The target is uS17, a protein of the small ribosomal subunit. The site is a face made largely of β-strands and bordered by loops, where hydrophobic side chains lie among charged ones. The binder is a nanobody, numbered sequentially along its chain rather than by an antibody scheme.

Target sequence: MTKPRDIGVEVQPPAHKWDGDPHDPFYGSLPVRGQLLQGIVVRARAQRTAVVKIERMKYDSKYERYQRRSSRIQAHSPASVGAREGDNVTIMECRPLSKTKSFVIIERRGA

Starting nanobody: QVQLVESGGGLVQPGGSLRLSCVDSRSIIGYFNENWYRQAPGKERELVAALYSPTVTRYADSVKGRFTISRDNAKNTVYLQMRDLKPEDTAVYYCNLDNGYRGDDGPWGQGTQVTVSS

Predicted complex (target, then binder):
Amino acid sequence: MTKPRDIGVEVQPPAHKWDGDPHDPFYGSLPVRGQLLQGIVVRARAQRTAVVKIERMKYDSKYERYQRRSSRIQAHSPASVGAREGDNVTIMECRPLSKTKSFVIIERRGA
Amino acid sequence: QVQLVESGGGLVQPGGSLRLSCVDSRSIIGYFNENWYRQAPGKERELVAALYSPTVTRYADSVKGRFTISRDNAKNTVYLQMRDLKPEDTAVYYCNLDNGYRGDDGPWGQGTQVTVSS
């Protein structure tokens, strides 16, 4: 029937059915390209939107050590992927879908 | 700064195999995307493989099916398993950690030479 699109990375196909979302990168028409980030979903109350916490390290030359930094990023959350709060996810850059949303979840590693 | 140490390079005959390792002594590997790049003399550095999560990867077309990137979290080590090596795989191989967010680049290793020749 419908095969997921090739999104430019090797990833397991989404676990759930497409719900008609045109911004689904696998079954809709949303192109994805650019940065990939790993994070944890910290909020997923809005339909098709998740807030993902990204942890990163930045070198601080004054103290000669890495300091942990974190950011929260709004990402489109396709129903086909089915990410929930607490899930480890990979998000991938896309065109801006709104003023604050330019990433989409492409993979979840379940709780 | 964190220094990454690559190892496992060497001279190998066409069709042979090598496994490259990249070790991070400061245990920061899990906070970044993990990449292998290579650079042959007179050529631009190119991405060979990237590991974005345990299940999301990318490979250069020229190495698909022959190279595998992996990670052992307990050893803070990223591997590049190379099979069916060809003379065009001859290059210095570098590991790199990539934050990917707001242009923050992670550290690079110093490289390990791979030479594929009869």

In the starting complex, CDR2 lies against the target's V9, E10, V11, E107 and R109. CDR1 meets target L36, M57 and R68, while CDR3 reaches L37, R56, K58, S71 and I73. Every structure and outcome here is a computer prediction based on a modelled interface, not a measurement.

We begin with P to S at position 107, where the CDR3 proline only grazes target Y66. The calculation is essentially indifferent. Serine hydrogen-bonds to Y66, but binder D104 loses its salt bridge to target K58, so gains and losses may cancel. The starting design remains the current lead.

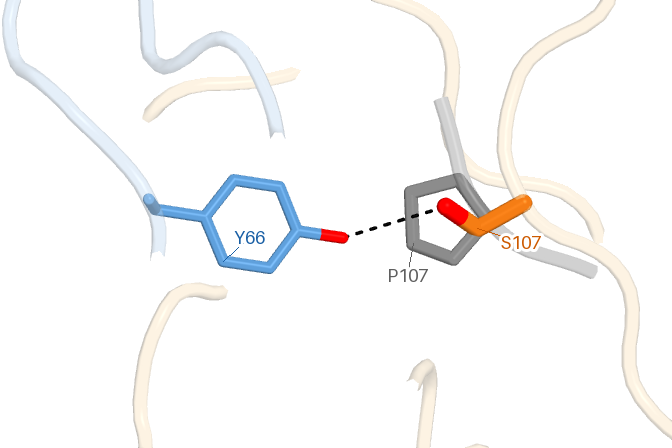
P to S at position 107 beside target Y66, with the old side chain gray, the new one orange and target residues blue. Only one of the repeated predictions is pictured each time, with dashes for its possible hydrogen bonds; the text goes by what most predictions agree on, which may be fewer bonds.

Next comes T to R at position 55, in CDR2, where threonine hydrogen-bonds to target E107. This variant is disfavored by the calculation. Arginine forms a salt bridge with E107 and rests against target Q12, but binder S53 and P54 both lose hold of target R109. The long side chain probably disturbs its neighbors by more than the charge pair repays.

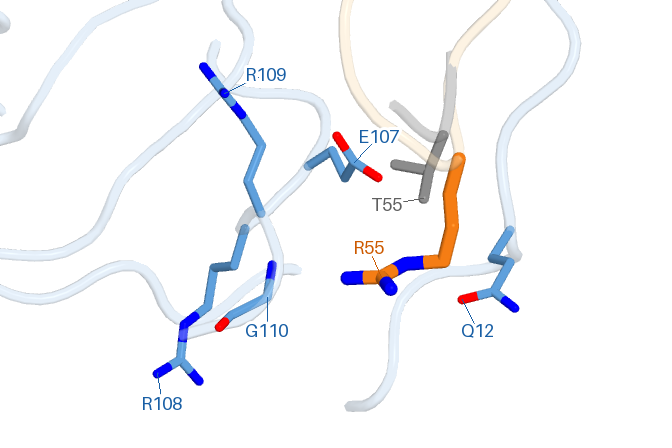
T to R at position 55, with target Q12, E107 and R109.

In CDR1, the swap R to Y at position 26 replaces an arginine with no stable contact on the target. The modelled interface improves, and this variant becomes the current lead. Tyrosine lies against target Y66, while binder Y31 settles against target R68 and the backbone of binder Y101 bonds to target Q35; the binder's D104 salt bridge is lost. The aromatic contact may help, as may removing a positive charge near a basic target.

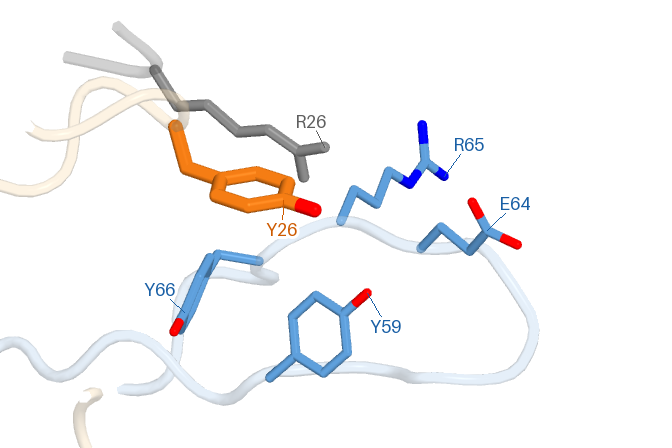
R to Y at position 26, with target Y59, E64, R65 and Y66.

With Y26 in place, the next swap is P to K at position 54, whose proline rests on target R109. By the model, this variant is much less likely to bind. Lysine finds no lasting partner, and CDR1 gives up contacts with target Y66 and M57. Proline probably both shapes the CDR2 turn and offers R109 an uncharged surface, and a flexible cation does neither.

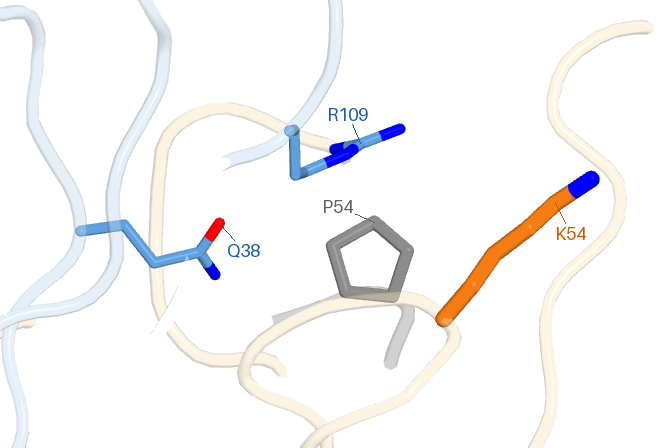
P to K at position 54, with target Q38 and R109.

One residue earlier is S to G at position 53. The serine touches target Q38 and hydrogen-bonds to both E107 and R109. The swap is computed to be unfavorable. Glycine makes a backbone bond to Q38, but the nanobody shifts and its Y31 leaves target M57 and R68. A hydroxyl can both donate and accept hydrogen bonds, which likely suits it to these oppositely charged partners.

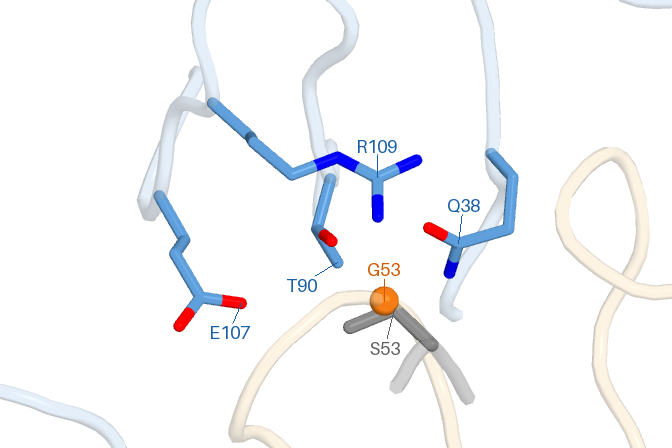
S to G at position 53, with target Q38, T90, E107 and R109.

Back in CDR1, N to L at position 33 removes an amide that hydrogen-bonds to the backbone of target L36. The modelled interface deteriorates. Leucine nestles against target L36 and L37, but CDR1 contacts with M57 and Y66 are lost. Hydrophobic contact seems a poor substitute for a bond that holds the loop to the target's strand.

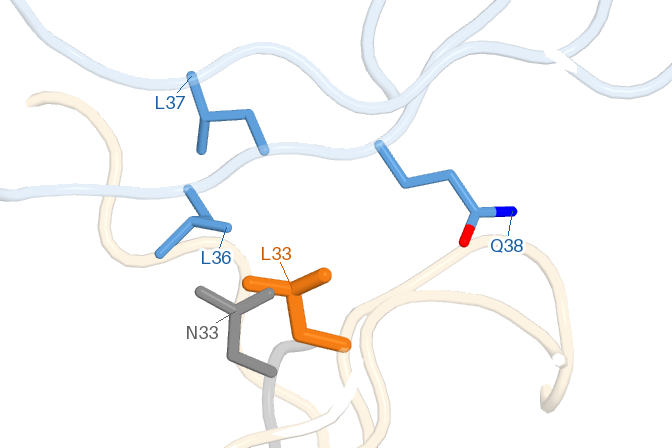
N to L at position 33, with target L36, L37 and Q38.

The swap Y to I at position 26 takes away the ring lying against target Y66. Predicted binding is about unchanged, and the current lead keeps its tyrosine. Isoleucine makes no persistent contact, so the ring's packing appears dispensable. The earlier gain may owe more to losing arginine, or to having a hydrophobic residue in this loop.

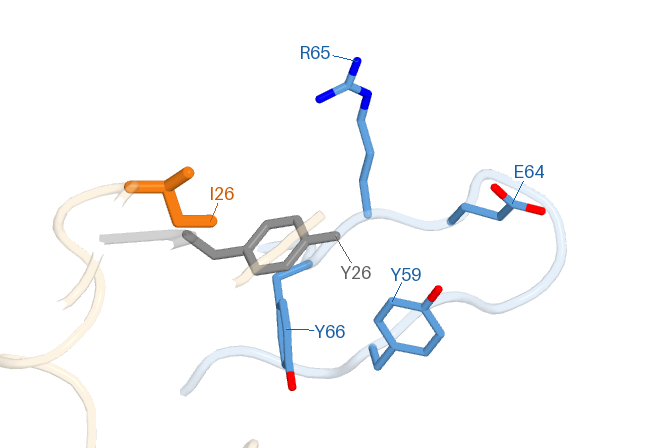
Y to I at position 26, with target Y59, E64, R65 and Y66.

Nearby, G to R at position 30 puts a long side chain where glycine just brushes target Q38. The calculation neither favors nor disfavors it, and it is not kept. Arginine engages nothing consistently, and presumably has room to point into solvent.

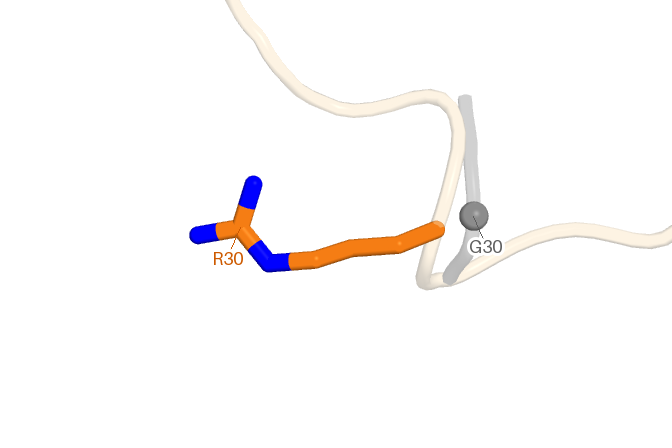
G to R at position 30, with no target residue near enough to draw.

With S to D at position 53, a carboxylate replaces the hydroxyl bonded to target E107 and R109. This is strongly disfavored by the calculation. The model cannot place the nanobody reliably, so there are no contacts to read. Aspartate might suit R109, but it would probably repel E107 and could not donate a hydrogen bond to it.

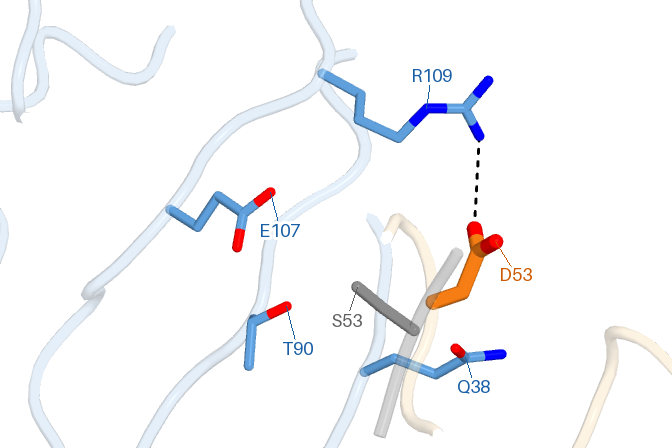
S to D at position 53, with target Q38, T90, E107 and R109.

The swap P to Q at position 54 tries a neutral polar residue in place of the ring against target R109. The variant is less likely to bind, by the model. Glutamine holds no regular contact, and binder S53 no longer packs against target Q38. Losing proline thus appears costly in itself, and lysine's charge may explain its larger penalty.

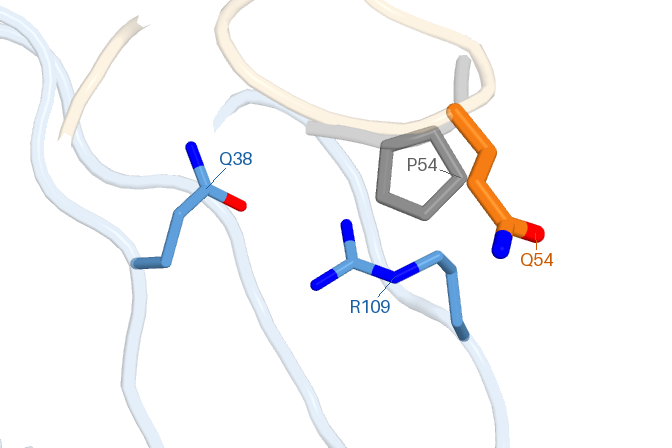
P to Q at position 54, with target Q38 and R109.

In CDR3, R to L at position 102 replaces an arginine that only skims target Q35. The modelled interface is about as good as before. Leucine leans on target R56, and binder D104 regains its salt bridge to target K58, yet these contacts bring no clear benefit. The current lead retains arginine.

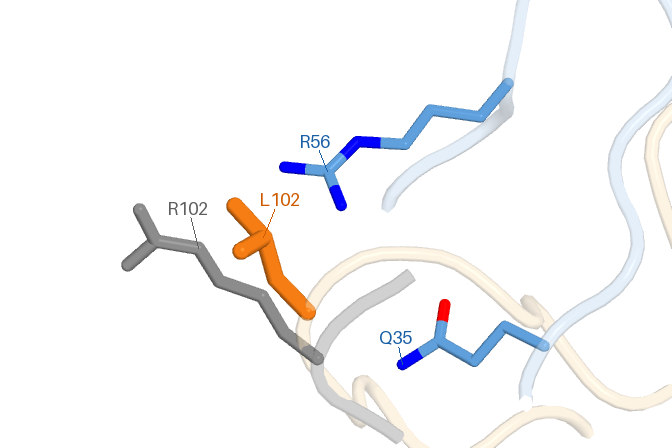
R to L at position 102, with target Q35 and R56.

Then comes Y to K at position 31, where the CDR1 tyrosine lies against target M57 and R68 and hydrogen-bonds to the latter. The calculation disfavors the swap. Lysine forms a salt bridge with target E55 but comes close to the positive R68, and binder Y26 and I28 leave target Y66. Repulsion and the loss of a broad aromatic surface plausibly outweigh the new ion pair.

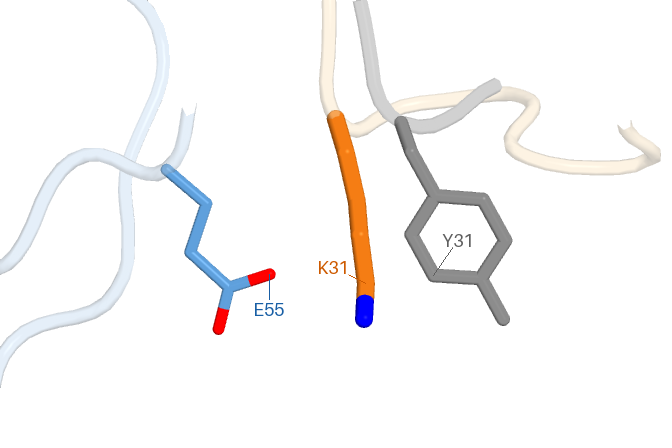
Y to K at position 31, with target E55 and the old binder laid onto the new pose.

Another variant has P to R at position 107, the proline at the fringe of target Y66. There is no appreciable change in predicted binding, and proline stays. Arginine makes only glancing contact with target Y59 and Y66, consistent with a peripheral position.

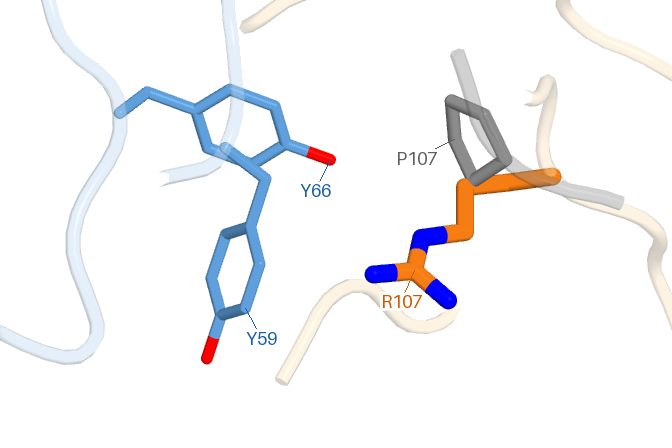
P to R at position 107, with target Y59 and Y66.

The swap N to F at position 33 exchanges the amide bonded to the target's L36 backbone for an aromatic ring. It is computed to be highly unfavorable, and no dependable binding arrangement emerges. Like leucine, phenylalanine cannot make that hydrogen bond, and its greater bulk may also crowd the strand.

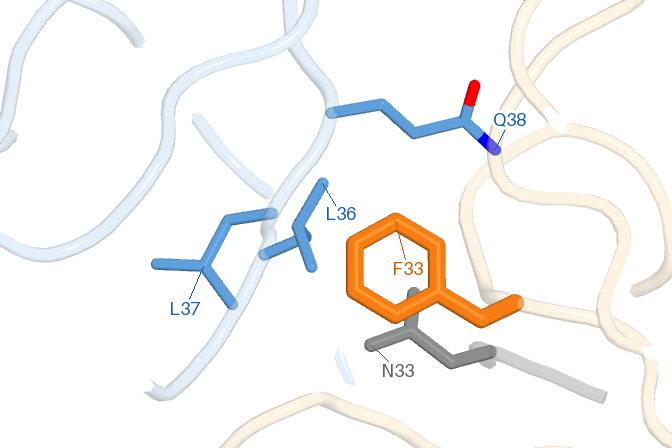
N to F at position 33, with target L36, L37 and Q38.

In CDR2, T to G at position 55 removes the side chain that hydrogen-bonds to target E107. The modelled interface deteriorates sharply, leaving the nanobody's placement uncertain. Glycine offers no side-chain partner for E107 and may loosen the turn. Arginine, which at least kept that partner, was penalized less.

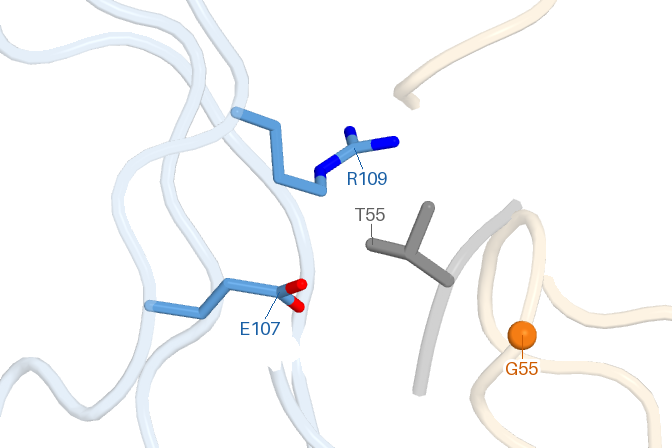
T to G at position 55, with target E107 and R109.

Beside it, V to A at position 56 trims a valine seated against target V9, V11 and E107. The model rates this variant less likely to bind. Alanine reaches the same residues only faintly, which suggests that valine's branched side chain is needed to fill this largely hydrophobic hollow.

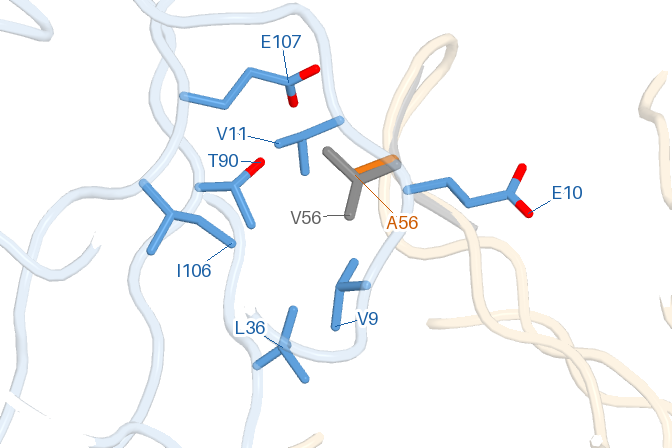
V to A at position 56, with target V9, V11, T90 and E107.

The swap P to W at position 107 puts a large ring where proline has marginal contact with target Y66. It is disfavored by the calculation. Tryptophan both packs against Y66 and hydrogen-bonds to it, but binder Y26 loses that same residue, and binder Y101 loses contacts with target Q35 and I73. Serine and arginine were tolerated despite some similar losses, so rigid bulk may be the difficulty, though the contacts do not settle it.

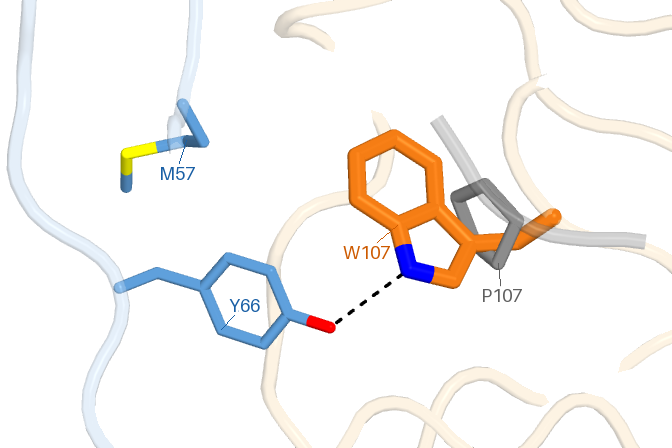
P to W at position 107, with target M57 and Y66.

Also in CDR3, G to R at position 100 replaces a glycine in light contact with target Q35, L36 and L37. The calculation favors this variant, which becomes the current lead. The backbone of R100 hydrogen-bonds to Q35, taking over from binder Y101. Binder N99 now meets target L37, binder Y31 packs on target R56 instead of R68, and framework K64 forms a salt bridge with target E10. Since the arginine bonds through its backbone, the gain may reflect a better-seated loop more than the added charge.

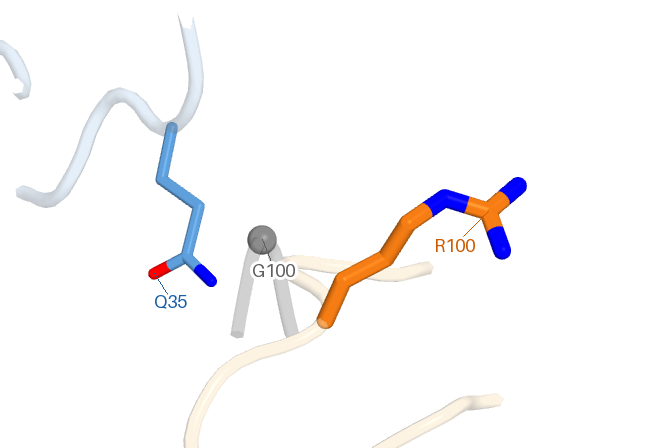
G to R at position 100, with target Q35 and the old binder laid onto the new pose.

On that background, V to K at position 56 introduces a charge where valine sits against target V9, V11 and E107. The variant is far less likely to bind, by the model, and has no well-defined pose. Although E107 is close, lysine is probably too long and too polar for a hollow lined by valines.

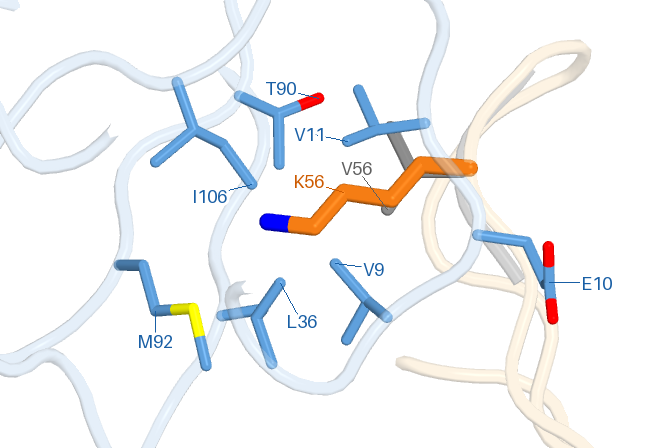
V to K at position 56, laid onto the earlier design's pose, with target V9, V11, L36, M92 and I106.

The best design overall carries two swaps, R to Y at position 26 and G to R at position 100. It is computed to be far more favorable than the start, although its interface is predicted with only moderate confidence.

Final nanobody: QVQLVESGGGLVQPGGSLRLSCVDSYSIIGYFNENWYRQAPGKERELVAALYSPTVTRYADSVKGRFTISRDNAKNTVYLQMRDLKPEDTAVYYCNLDNRYRGDDGPWGQGTQVTVSS

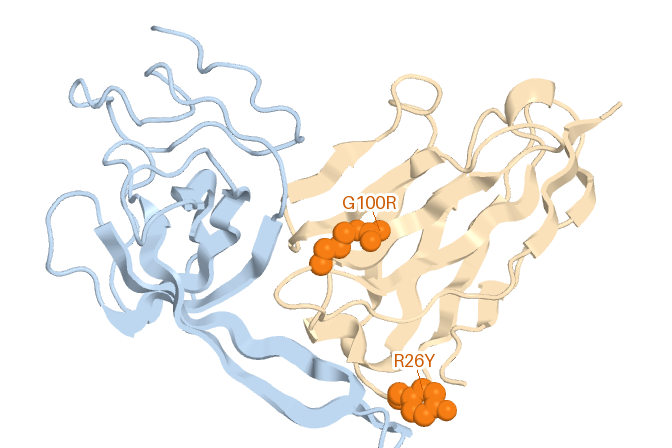
The whole final complex, with the target pale blue, the nanobody pale orange and the side chains that differ from the start as orange spheres.

Against this target, the predictions favor a compact, closely fitted CDR2. That means small hydroxyl residues at binder positions 53 and 55 for target E107, with S53 also reaching R109, a proline at 54 against R109, and a valine at 56 against V9 and V11. In CDR1, they favor an amide at 33 for the target's L36 backbone and a tyrosine at 31 over target M57. Binder T57 and Y101 also lie in the interface, against target E10 and the surface around L37 respectively, but were not varied.

The predicted gains come from positions that initially made little contact: tyrosine or isoleucine rather than arginine at 26, and arginine rather than glycine at 100. Positions 30, 102 and 107 tolerate change without clear reward, apart from the penalty for tryptophan at 107. The calculations argue against adding charges to binder positions 53 to 56 or stripping their side chains, against hydrophobic bulk at 33, and against trading a well-fitted residue for a salt bridge.